# Fitting a nanobody to a CBM-cenC domain

How does a binder grip a surface that is both greasy and charged? The target here, a CBM-cenC domain-containing protein from Planctomycetia, sets hydrophobic side chains beside arginines on its strands, with acidic and basic loops nearby. Covering such a site means displacing water without leaving polar groups stranded.

Each design below makes substitutions in the parent, the best nanobody so far. All structures and binding outcomes come from computed models of the complex, and none is measured.

Target sequence: MILMLAVLMTVANDAPQISNGRFEQSVKTSGLPSSWLFTSLPSKHHLVTYRTKVVGEGDQASNALAIHVAGDHPDESVAYNAHQELKGLAVGKTYRVSAKMTASGLSTAPMIVLECLNANGDKHLGFARSEERRLSGDVTAWERFETDITVPEGTAVVRIRIGIPAKGNAGGTAVIDDVEIAEVK

Starting nanobody: EVQLVESGGGVVQPGGSLRLSCAASGFTFSDYTMYWYRQAAGIERELIAAIGVFGLTKYVDSVKGRFTISRDNSENTMYLQMNSLRAEDTGLYYCARTYDPFGGLDVDESSIDSWGQGTLVTVSS

The predicted pose of the binder on its target:
């Protein structure tokens, strides 16, 4: 009784949430993680691959998001990300968003971006991004990365983007998992 | 308020050079892909150069090797160095921006959320 009441209070609808942040749920027809949208170039969707990837072994196996940029990608100016609109965030409060990643063949590590937009979605009122990190080699073990945002006055939409930045990414792969959000007290 | 203010236009003979500037204010300049567009009389505005947040650049074929786009995030300013100018380079030059903190270059004009007023370049003998 008491434990169940505490759990219900901690998962109230006004708590910050990222849907399917562990990528365990997939859309049946595509196999892509549910609750996420994915960027690609119009008519050139083959230049990026998004997939649910099984990571770990045995009892530790789980799903992650893999993003791969084609090795023959003709345009180093294009970045790719998964994105969603977040729920349960309040104006004036500070939140930390984090994830873990591996990287192969990337010159710049995967990044998190948070955008705060007005009701019409046509103006940025604030944003945050994880630190730019140049890579001198692959990241073969999980590393966490994060960013904080204080939600500005007038914000109606908060969007997360997580993915591969432009520049040196042809043939590169990011594997992303455990996307989390919490209020910073 | 977002402001993009172009300067550096003028009259120059064929083969000459000009350097355009775009001074930006009212936004986090370093998170935006920046563009130069050109509009000649009676012609639709065209993209000529773009520069992303990590310094990747893109040019239309007609200016490659002659024009160089650059940015200085500490001065909130983008530049266009124009060398070997031709009569066909005559037009009104606009700077523009789109939000792309991942450093991509979106070349679809419909993604542009702000435009400058333009600076006139005239190449004539």

Numbering is sequential along each chain, with no antibody scheme applied. CDR1, CDR2 and CDR3 are the nanobody's binding loops.

## Around the three binding loops

Q: What happens to binding when the binder carries Thr28 to Trp, Asp31 to Trp, Lys58 to His and Phe102 to Asn?

A: Predicted binding deteriorates. CDR1 gains two bulky rings, CDR2 loses a dependable positive charge, and CDR3 swaps a ring for an amide. Neither this design nor the start docks convincingly, so contacts cannot explain the result.

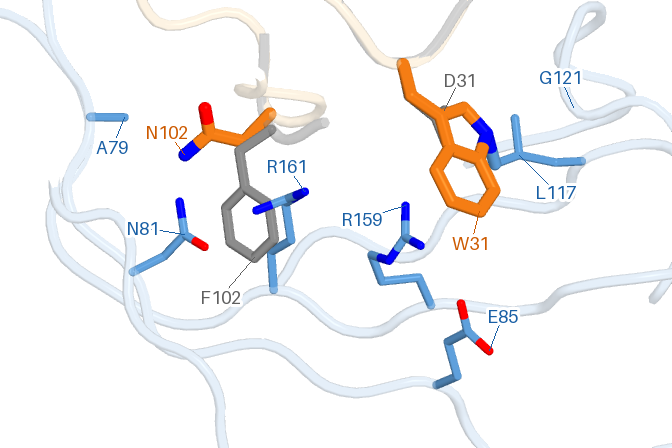
Phe102 to Asn and Asp31 to Trp near target Asn81, Arg159 and Arg161, with the old binder laid onto the new pose (old side chains gray, new ones orange, target residues blue). In every panel, a dashed line is a polar contact in that particular model; the text follows the consensus of the predictions, so the two can differ.

Q: What if we go with Asp31 to Pro, Leu56 to Pro, Tyr99 to Arg and Gly103 to Lys?

A: Modelled binding gets weaker. The prolines may constrain CDR1 and CDR2 awkwardly while CDR3 gains positive charge, but there is no reliable structure to check this against.

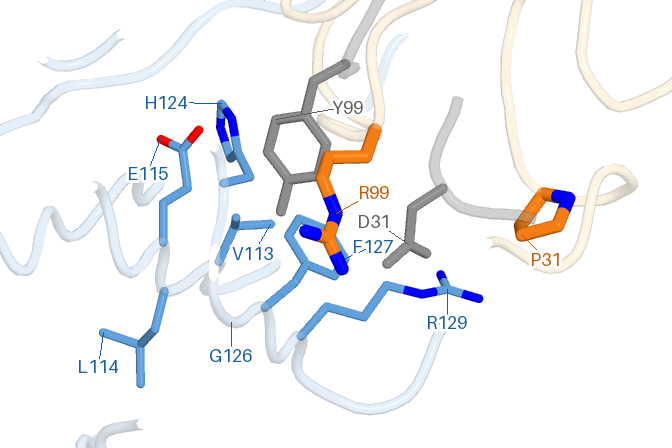
Tyr99 to Arg and Asp31 to Pro, with target Glu115, Phe127 and Arg129.

Q: What would you expect from Leu56 to Trp alone?

A: Expect weaker binding. This CDR2 side chain grows while staying hydrophobic, and the binder's placement remains too uncertain to show why that hurts.

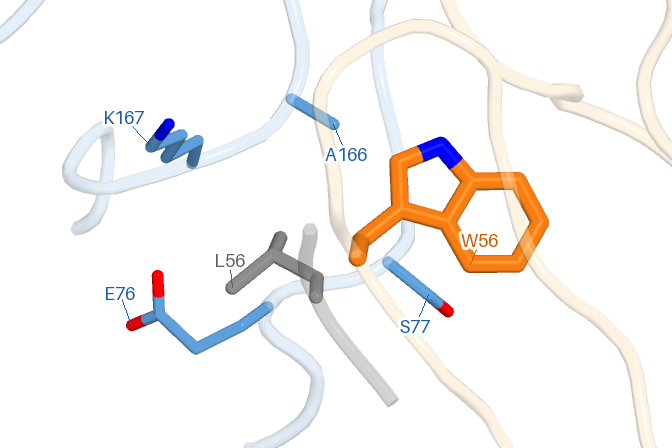
Leu56 to Trp, with target Glu76, Ser77 and Lys167.

Q: How do Asp31 to Ser, Phe54 to Ser, Leu56 to Val and Phe102 to His affect affinity?

A: Predicted affinity decreases, so the start remains the parent. Losing hydrophobic surface from CDR2 and CDR3 is a possible cause, though no trustworthy contacts support it.

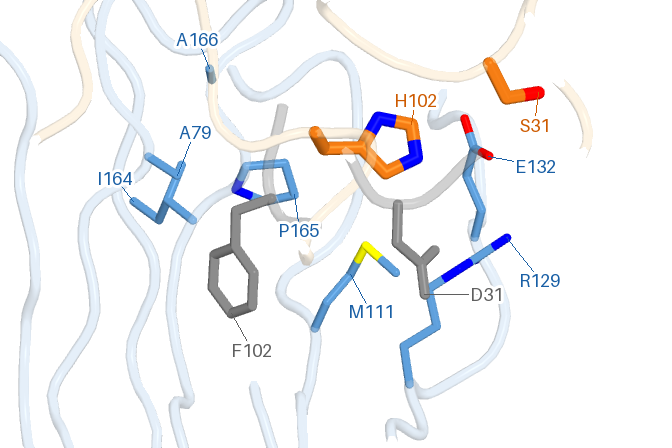
Phe102 to His and Asp31 to Ser, with target Met111, Arg129 and Pro165.

Q: Should a design with Leu56 to Asn bind worse than the parent?

A: No, it is predicted to bind better, and it becomes the parent. The nanobody now adopts a credible pose, with its Asn56 hydrogen bonding to the backbone of target Glu76. Asparagine is close to leucine in size, but its amide can pair with an exposed loop backbone, which probably suits this spot better than leucine or tryptophan does.

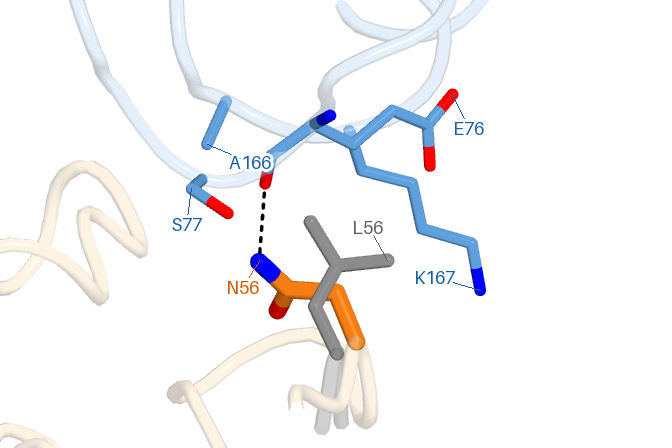
Leu56 to Asn, with target Glu76, Ser77 and Ala166.

## CDR3 and neighbouring CDR2

Q: What happens when CDR3 carries Pro101 to Met, Phe102 to Lys, Leu105 to His and Asp106 to Tyr?

A: Predicted binding deteriorates sharply, and the pose becomes unreliable. The parent's Pro101 rests on target Val113 and Arg129, while its Phe102 nestles among target residues including Ala79, Met111, Val113 and Arg161. Burying lysine's charge there is plausibly costly, although all four substitutions could contribute.

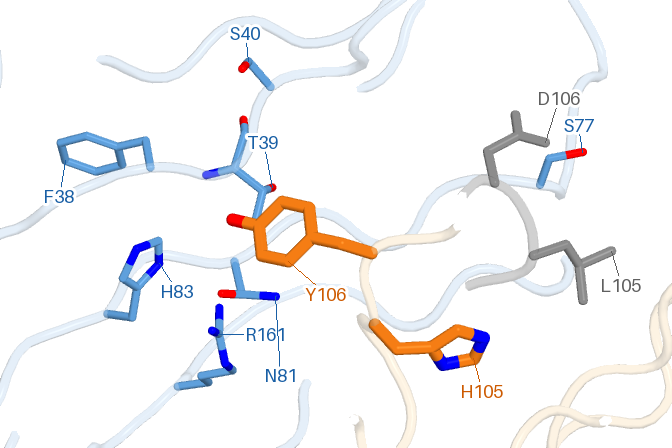
Asp106 to Tyr and Leu105 to His, overlaid on the parent's pose, with target Ser40, Ser77 and Asn81.

Q: What if we go with Asp31 to Ser, Tyr32 to Phe, Leu105 to Asp and Asp106 to Lys?

A: Modelled binding gets weaker, with no dependable pose. Binder Asp106 sits near target Asp75, so reversing its charge looks attractive. However, the design also removes the salt bridge from binder Asp31 to target Arg129 and alters both residues that pair their backbones with target Ser77. Those changes may outweigh any relief.

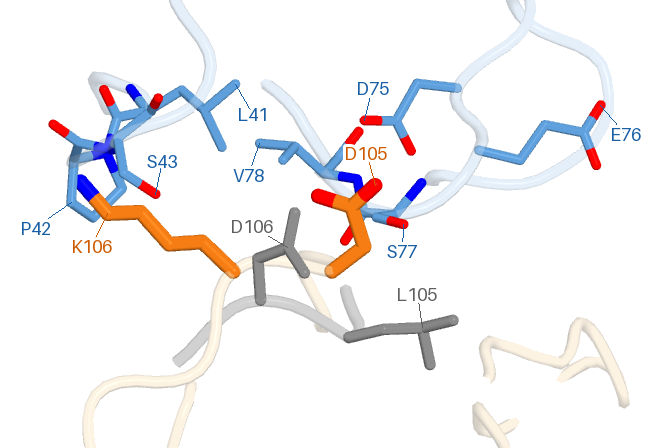
Asp106 to Lys and Leu105 to Asp, overlaid on the parent's pose, with target Leu41, Asp75 and Ser77.

Q: What would you expect from Phe54 to Leu, Gly103 to Glu, Gly104 to Leu and Leu105 to Arg?

A: Expect much weaker binding. The parent's Phe54 lies against target Thr108, Glu132, Pro165 and Lys167, and both its glycines graze target Ala166. Removing the ring while crowding CDR3 may be why this design finds no clear placement.

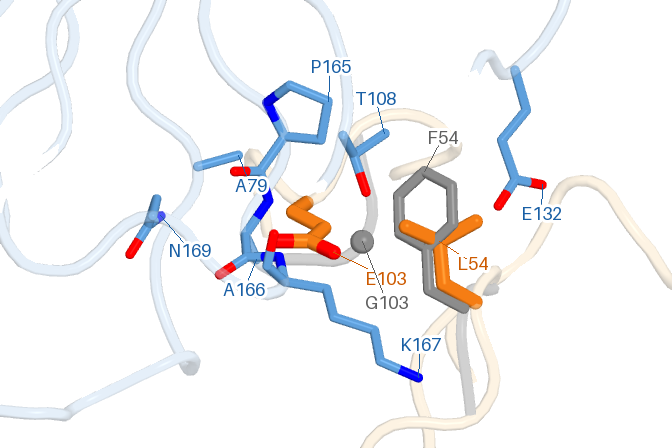
Phe54 to Leu and Gly103 to Glu, overlaid on the parent's pose, with target Glu132, Pro165 and Ala166.

Q: What is the effect of Lys58 to Asp on affinity?

A: Computed affinity falls steeply, and the docking turns uncertain. Lys58 in CDR2 is near target Lys44, so aspartate might have turned repulsion into attraction. The contacts do not explain this loss, a reminder that one charge pair is a poor guide.

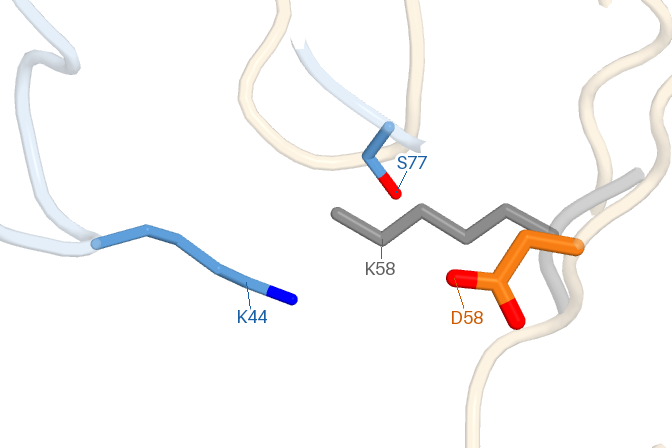
Lys58 to Asp, overlaid on the parent's pose, with target Lys44 and Ser77.

Q: Should Lys58 to Asp together with Leu105 to Thr bind worse than the parent?

A: Yes, it is predicted to bind worse, though less drastically than Lys58 to Asp alone. Binder Leu105 touches target Ser77 and pairs with its backbone. Threonine could keep that bond, but without a credible pose the softer loss is unexplained.

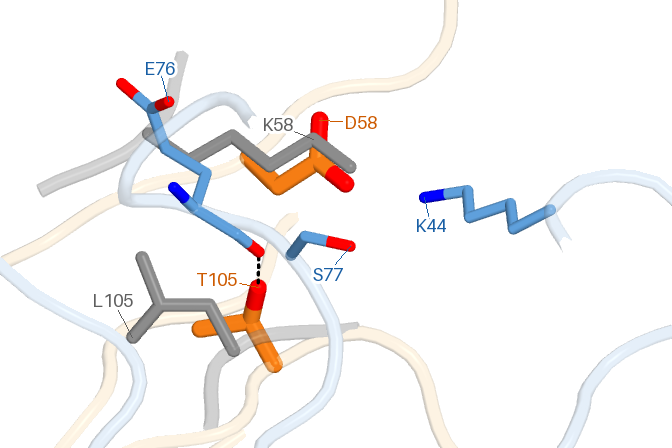
Leu105 to Thr and Lys58 to Asp, with target Lys44, Glu76 and Ser77.

Q: What happens to binding when the binder carries Gly103 to Ile?

A: Predicted binding deteriorates greatly. Gly103 only brushes target Glu76 and Ala166, yet replacing it leaves no well-defined complex. CDR3 may need glycine's backbone freedom here, or simply lack room for a branched side chain.

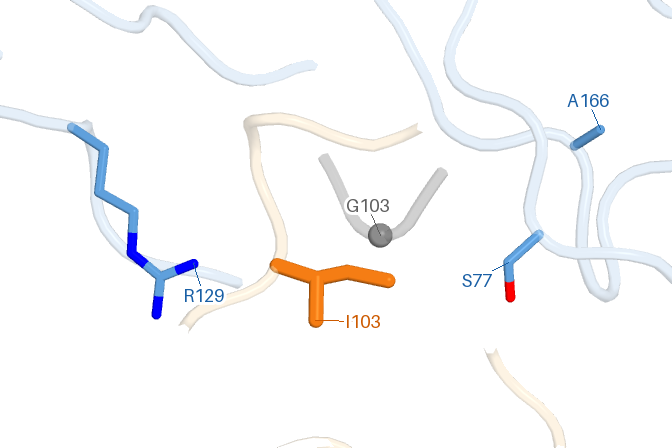
Gly103 to Ile, with target Ser77, Arg129 and Ala166.

## The aromatic contacts and the rim

Q: What if we go with Tyr32 to Trp and Phe54 to Tyr?

A: Modelled binding improves, and both substitutions carry forward. Where CDR1's Tyr32 hardly reaches target Phe127, the larger Trp32 lies against both Phe127 and His124. Binder Tyr54 keeps the packing on target Glu132, Pro165 and Lys167, but loses the Thr108 contact and the backbone hydrogen bond to Lys167.

Elsewhere, binder Asp100 gains a salt bridge with target Arg161, binder Asp113 bonds to the backbone of target His124, and binder Asp106 loses its backbone bond with target Ser77. Broader aromatic packing is a plausible cause, but neither substitution is tested alone.

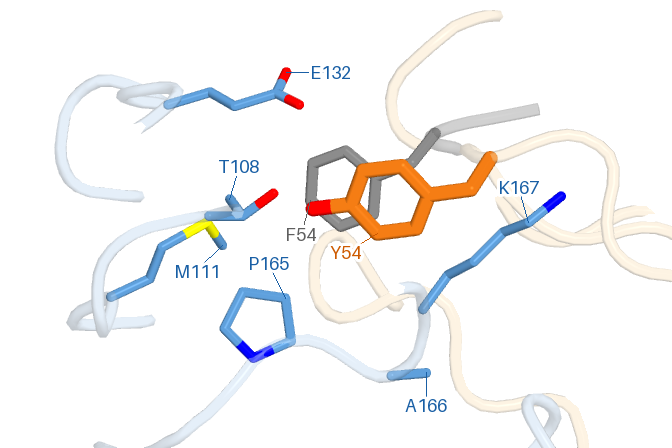
Phe54 to Tyr, with target Glu132, Pro165 and Lys167.

Q: What would you expect from Asp31 to Glu, Gly104 to Ser, Ile112 to Met and Asp113 to Glu?

A: Expect stronger binding, making this the new parent. In CDR3, the longer Glu113 keeps the bond to the backbone of target His124, adds one to its side chain and touches target Lys123. Binder Ser104 meets target Val78 and hydrogen bonds to the backbone of Ala79. Binder Glu31 trades the salt bridge with target Arg129 for packing on Phe127, while binder Met112 makes no lasting contact.

CDR2 adjusts too: Tyr54 regains its backbone bond to target Lys167, Asn56 bonds to the backbone of target Asp75, and Lys58 leans on target Glu76. Binder Pro101 leaves target Arg129. The extra hydrogen bonds may explain the gain, which belongs to the set as a whole.

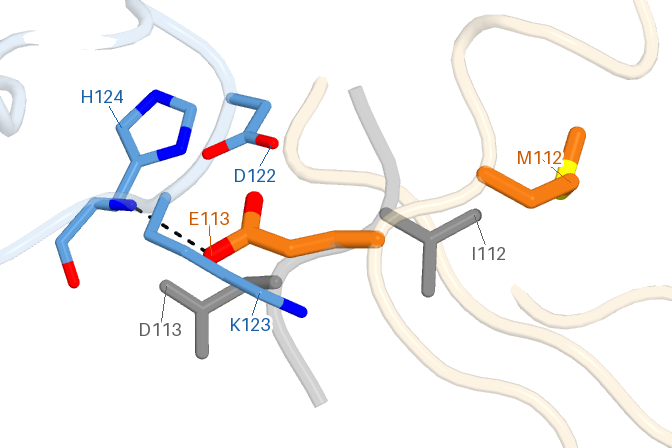
Asp113 to Glu and Ile112 to Met, with target Asp122, Lys123 and His124.

Q: What is the effect of Phe102 to Gly on affinity?

A: Predicted affinity drops heavily, and the model no longer places the binder reliably. The parent's ring fills a pocket formed by target Ala79, Asn81, Met111, Val113, Arg161, Ile162 and Gly163. Glycine would empty it and loosen CDR3, so Phe102 looks like an anchor.

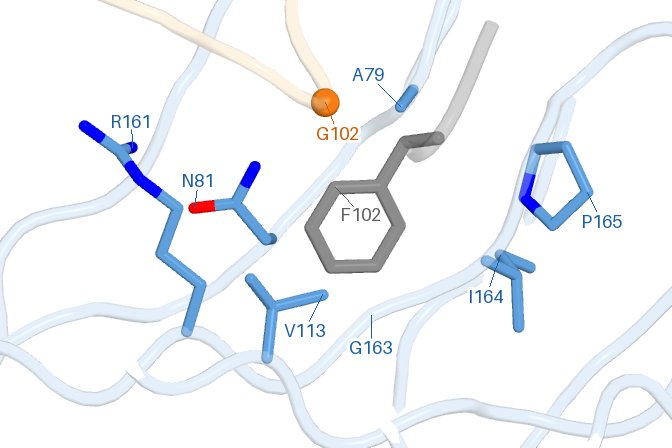
Phe102 to Gly, with target Ala79, Val113 and Arg161.

Q: Should Tyr54 to Lys with Phe102 to Trp bind worse than the parent?

A: Yes, the prediction is far worse, with no convincing pose. Tryptophan may overfill the pocket that phenylalanine occupies, and lysine lacks the flat face that binder Tyr54 presents to target Pro165. Either or both could be responsible.

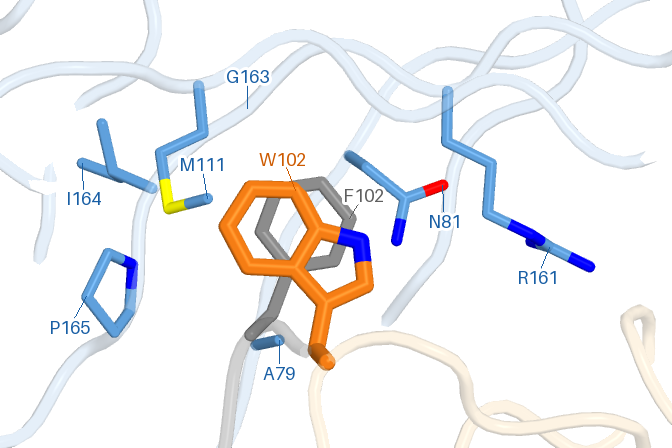
Phe102 to Trp, with target Asn81, Met111 and Arg161.

Q: What happens when the binder carries Trp32 to Met and Tyr54 to Glu?

A: Computed binding deteriorates sharply. Met32 still touches target Phe127 but loses His124. Glu54 gives up the ring's packing and puts a negative charge beside target Glu132. The binder also loses Asn56's bond to target Asp75, Asp106's packing on target Ser77 and Glu113's on target Lys123. Thinner packing and repulsion probably act together.

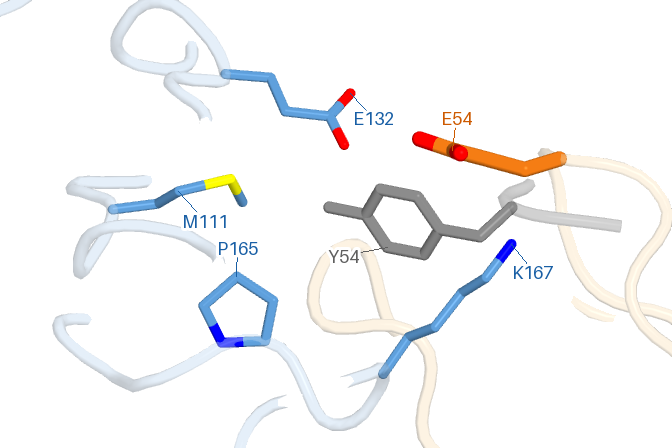
Tyr54 to Glu, with target Glu132, Pro165 and Lys167.

Q: What if we go with Glu31 to Tyr and Glu113 to Tyr?

A: Modelled binding gets much weaker, and the binder's position becomes doubtful. Tyrosine probably cannot reproduce Glu113's hydrogen bonds with target His124, and a ring at binder position 31 might crowd target Phe127. This design cannot separate the two effects.

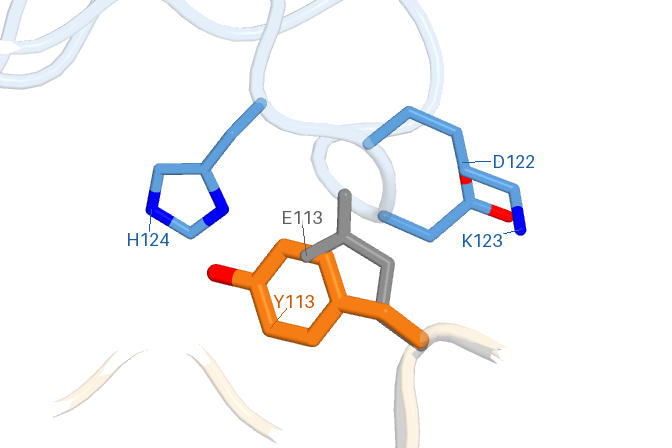
Glu113 to Tyr, overlaid on the parent's pose, with target Asp122, Lys123 and His124.

## The whole interface

The best design overall carries Asp31 to Glu, Tyr32 to Trp, Phe54 to Tyr, Leu56 to Asn, Gly104 to Ser, Ile112 to Met and Asp113 to Glu. It is predicted to bind far better than the start, with moderate confidence in the modelled interface.

Its sequence: EVQLVESGGGVVQPGGSLRLSCAASGFTFSEWTMYWYRQAAGIERELIAAIGVYGNTKYVDSVKGRFTISRDNSENTMYLQMNSLRAEDTGLYYCARTYDPFGSLDVDESSMESWGQGTLVTVSS

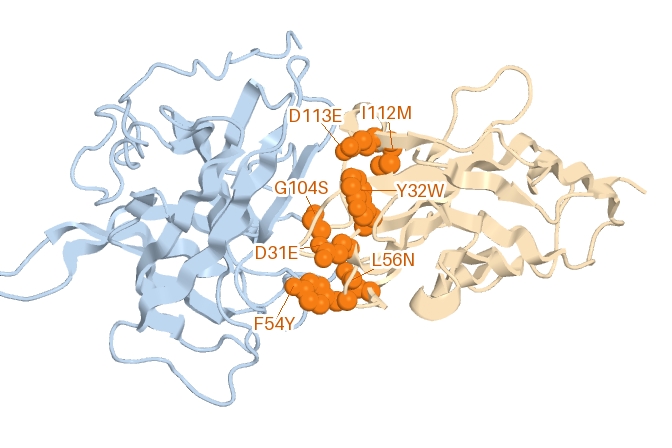
The whole complex, with the target pale blue, the binder pale orange and side chains that differ from the start as orange spheres.

What does this target want? The predictions favor aromatic packing supported by hydrogen bonds to its loops. On the binder, that means Phe102 in the pocket by target Met111 and Val113, Trp32 and Tyr99 against target His124 and Phe127, and a ring at position 54 against target Pro165.

Around those rings, the models favor polar side chains of suitable reach: Asn56 for the backbone around target Asp75, Ser104 for that of target Ala79, and Glu113 for target His124. Binder Leu105 pairs its backbone with target Ser77, and binder Asp106 forms a salt bridge with target Lys44.

The clearest things to avoid, each isolated by a single substitution, are stripping the ring from binder position 102, putting bulky isoleucine at 103, placing tryptophan at 56 and swapping Lys58 for aspartate. Combined substitutions also argue, less firmly, against charge at 54, lysine or tryptophan at 102, and tyrosines at 31 and 113.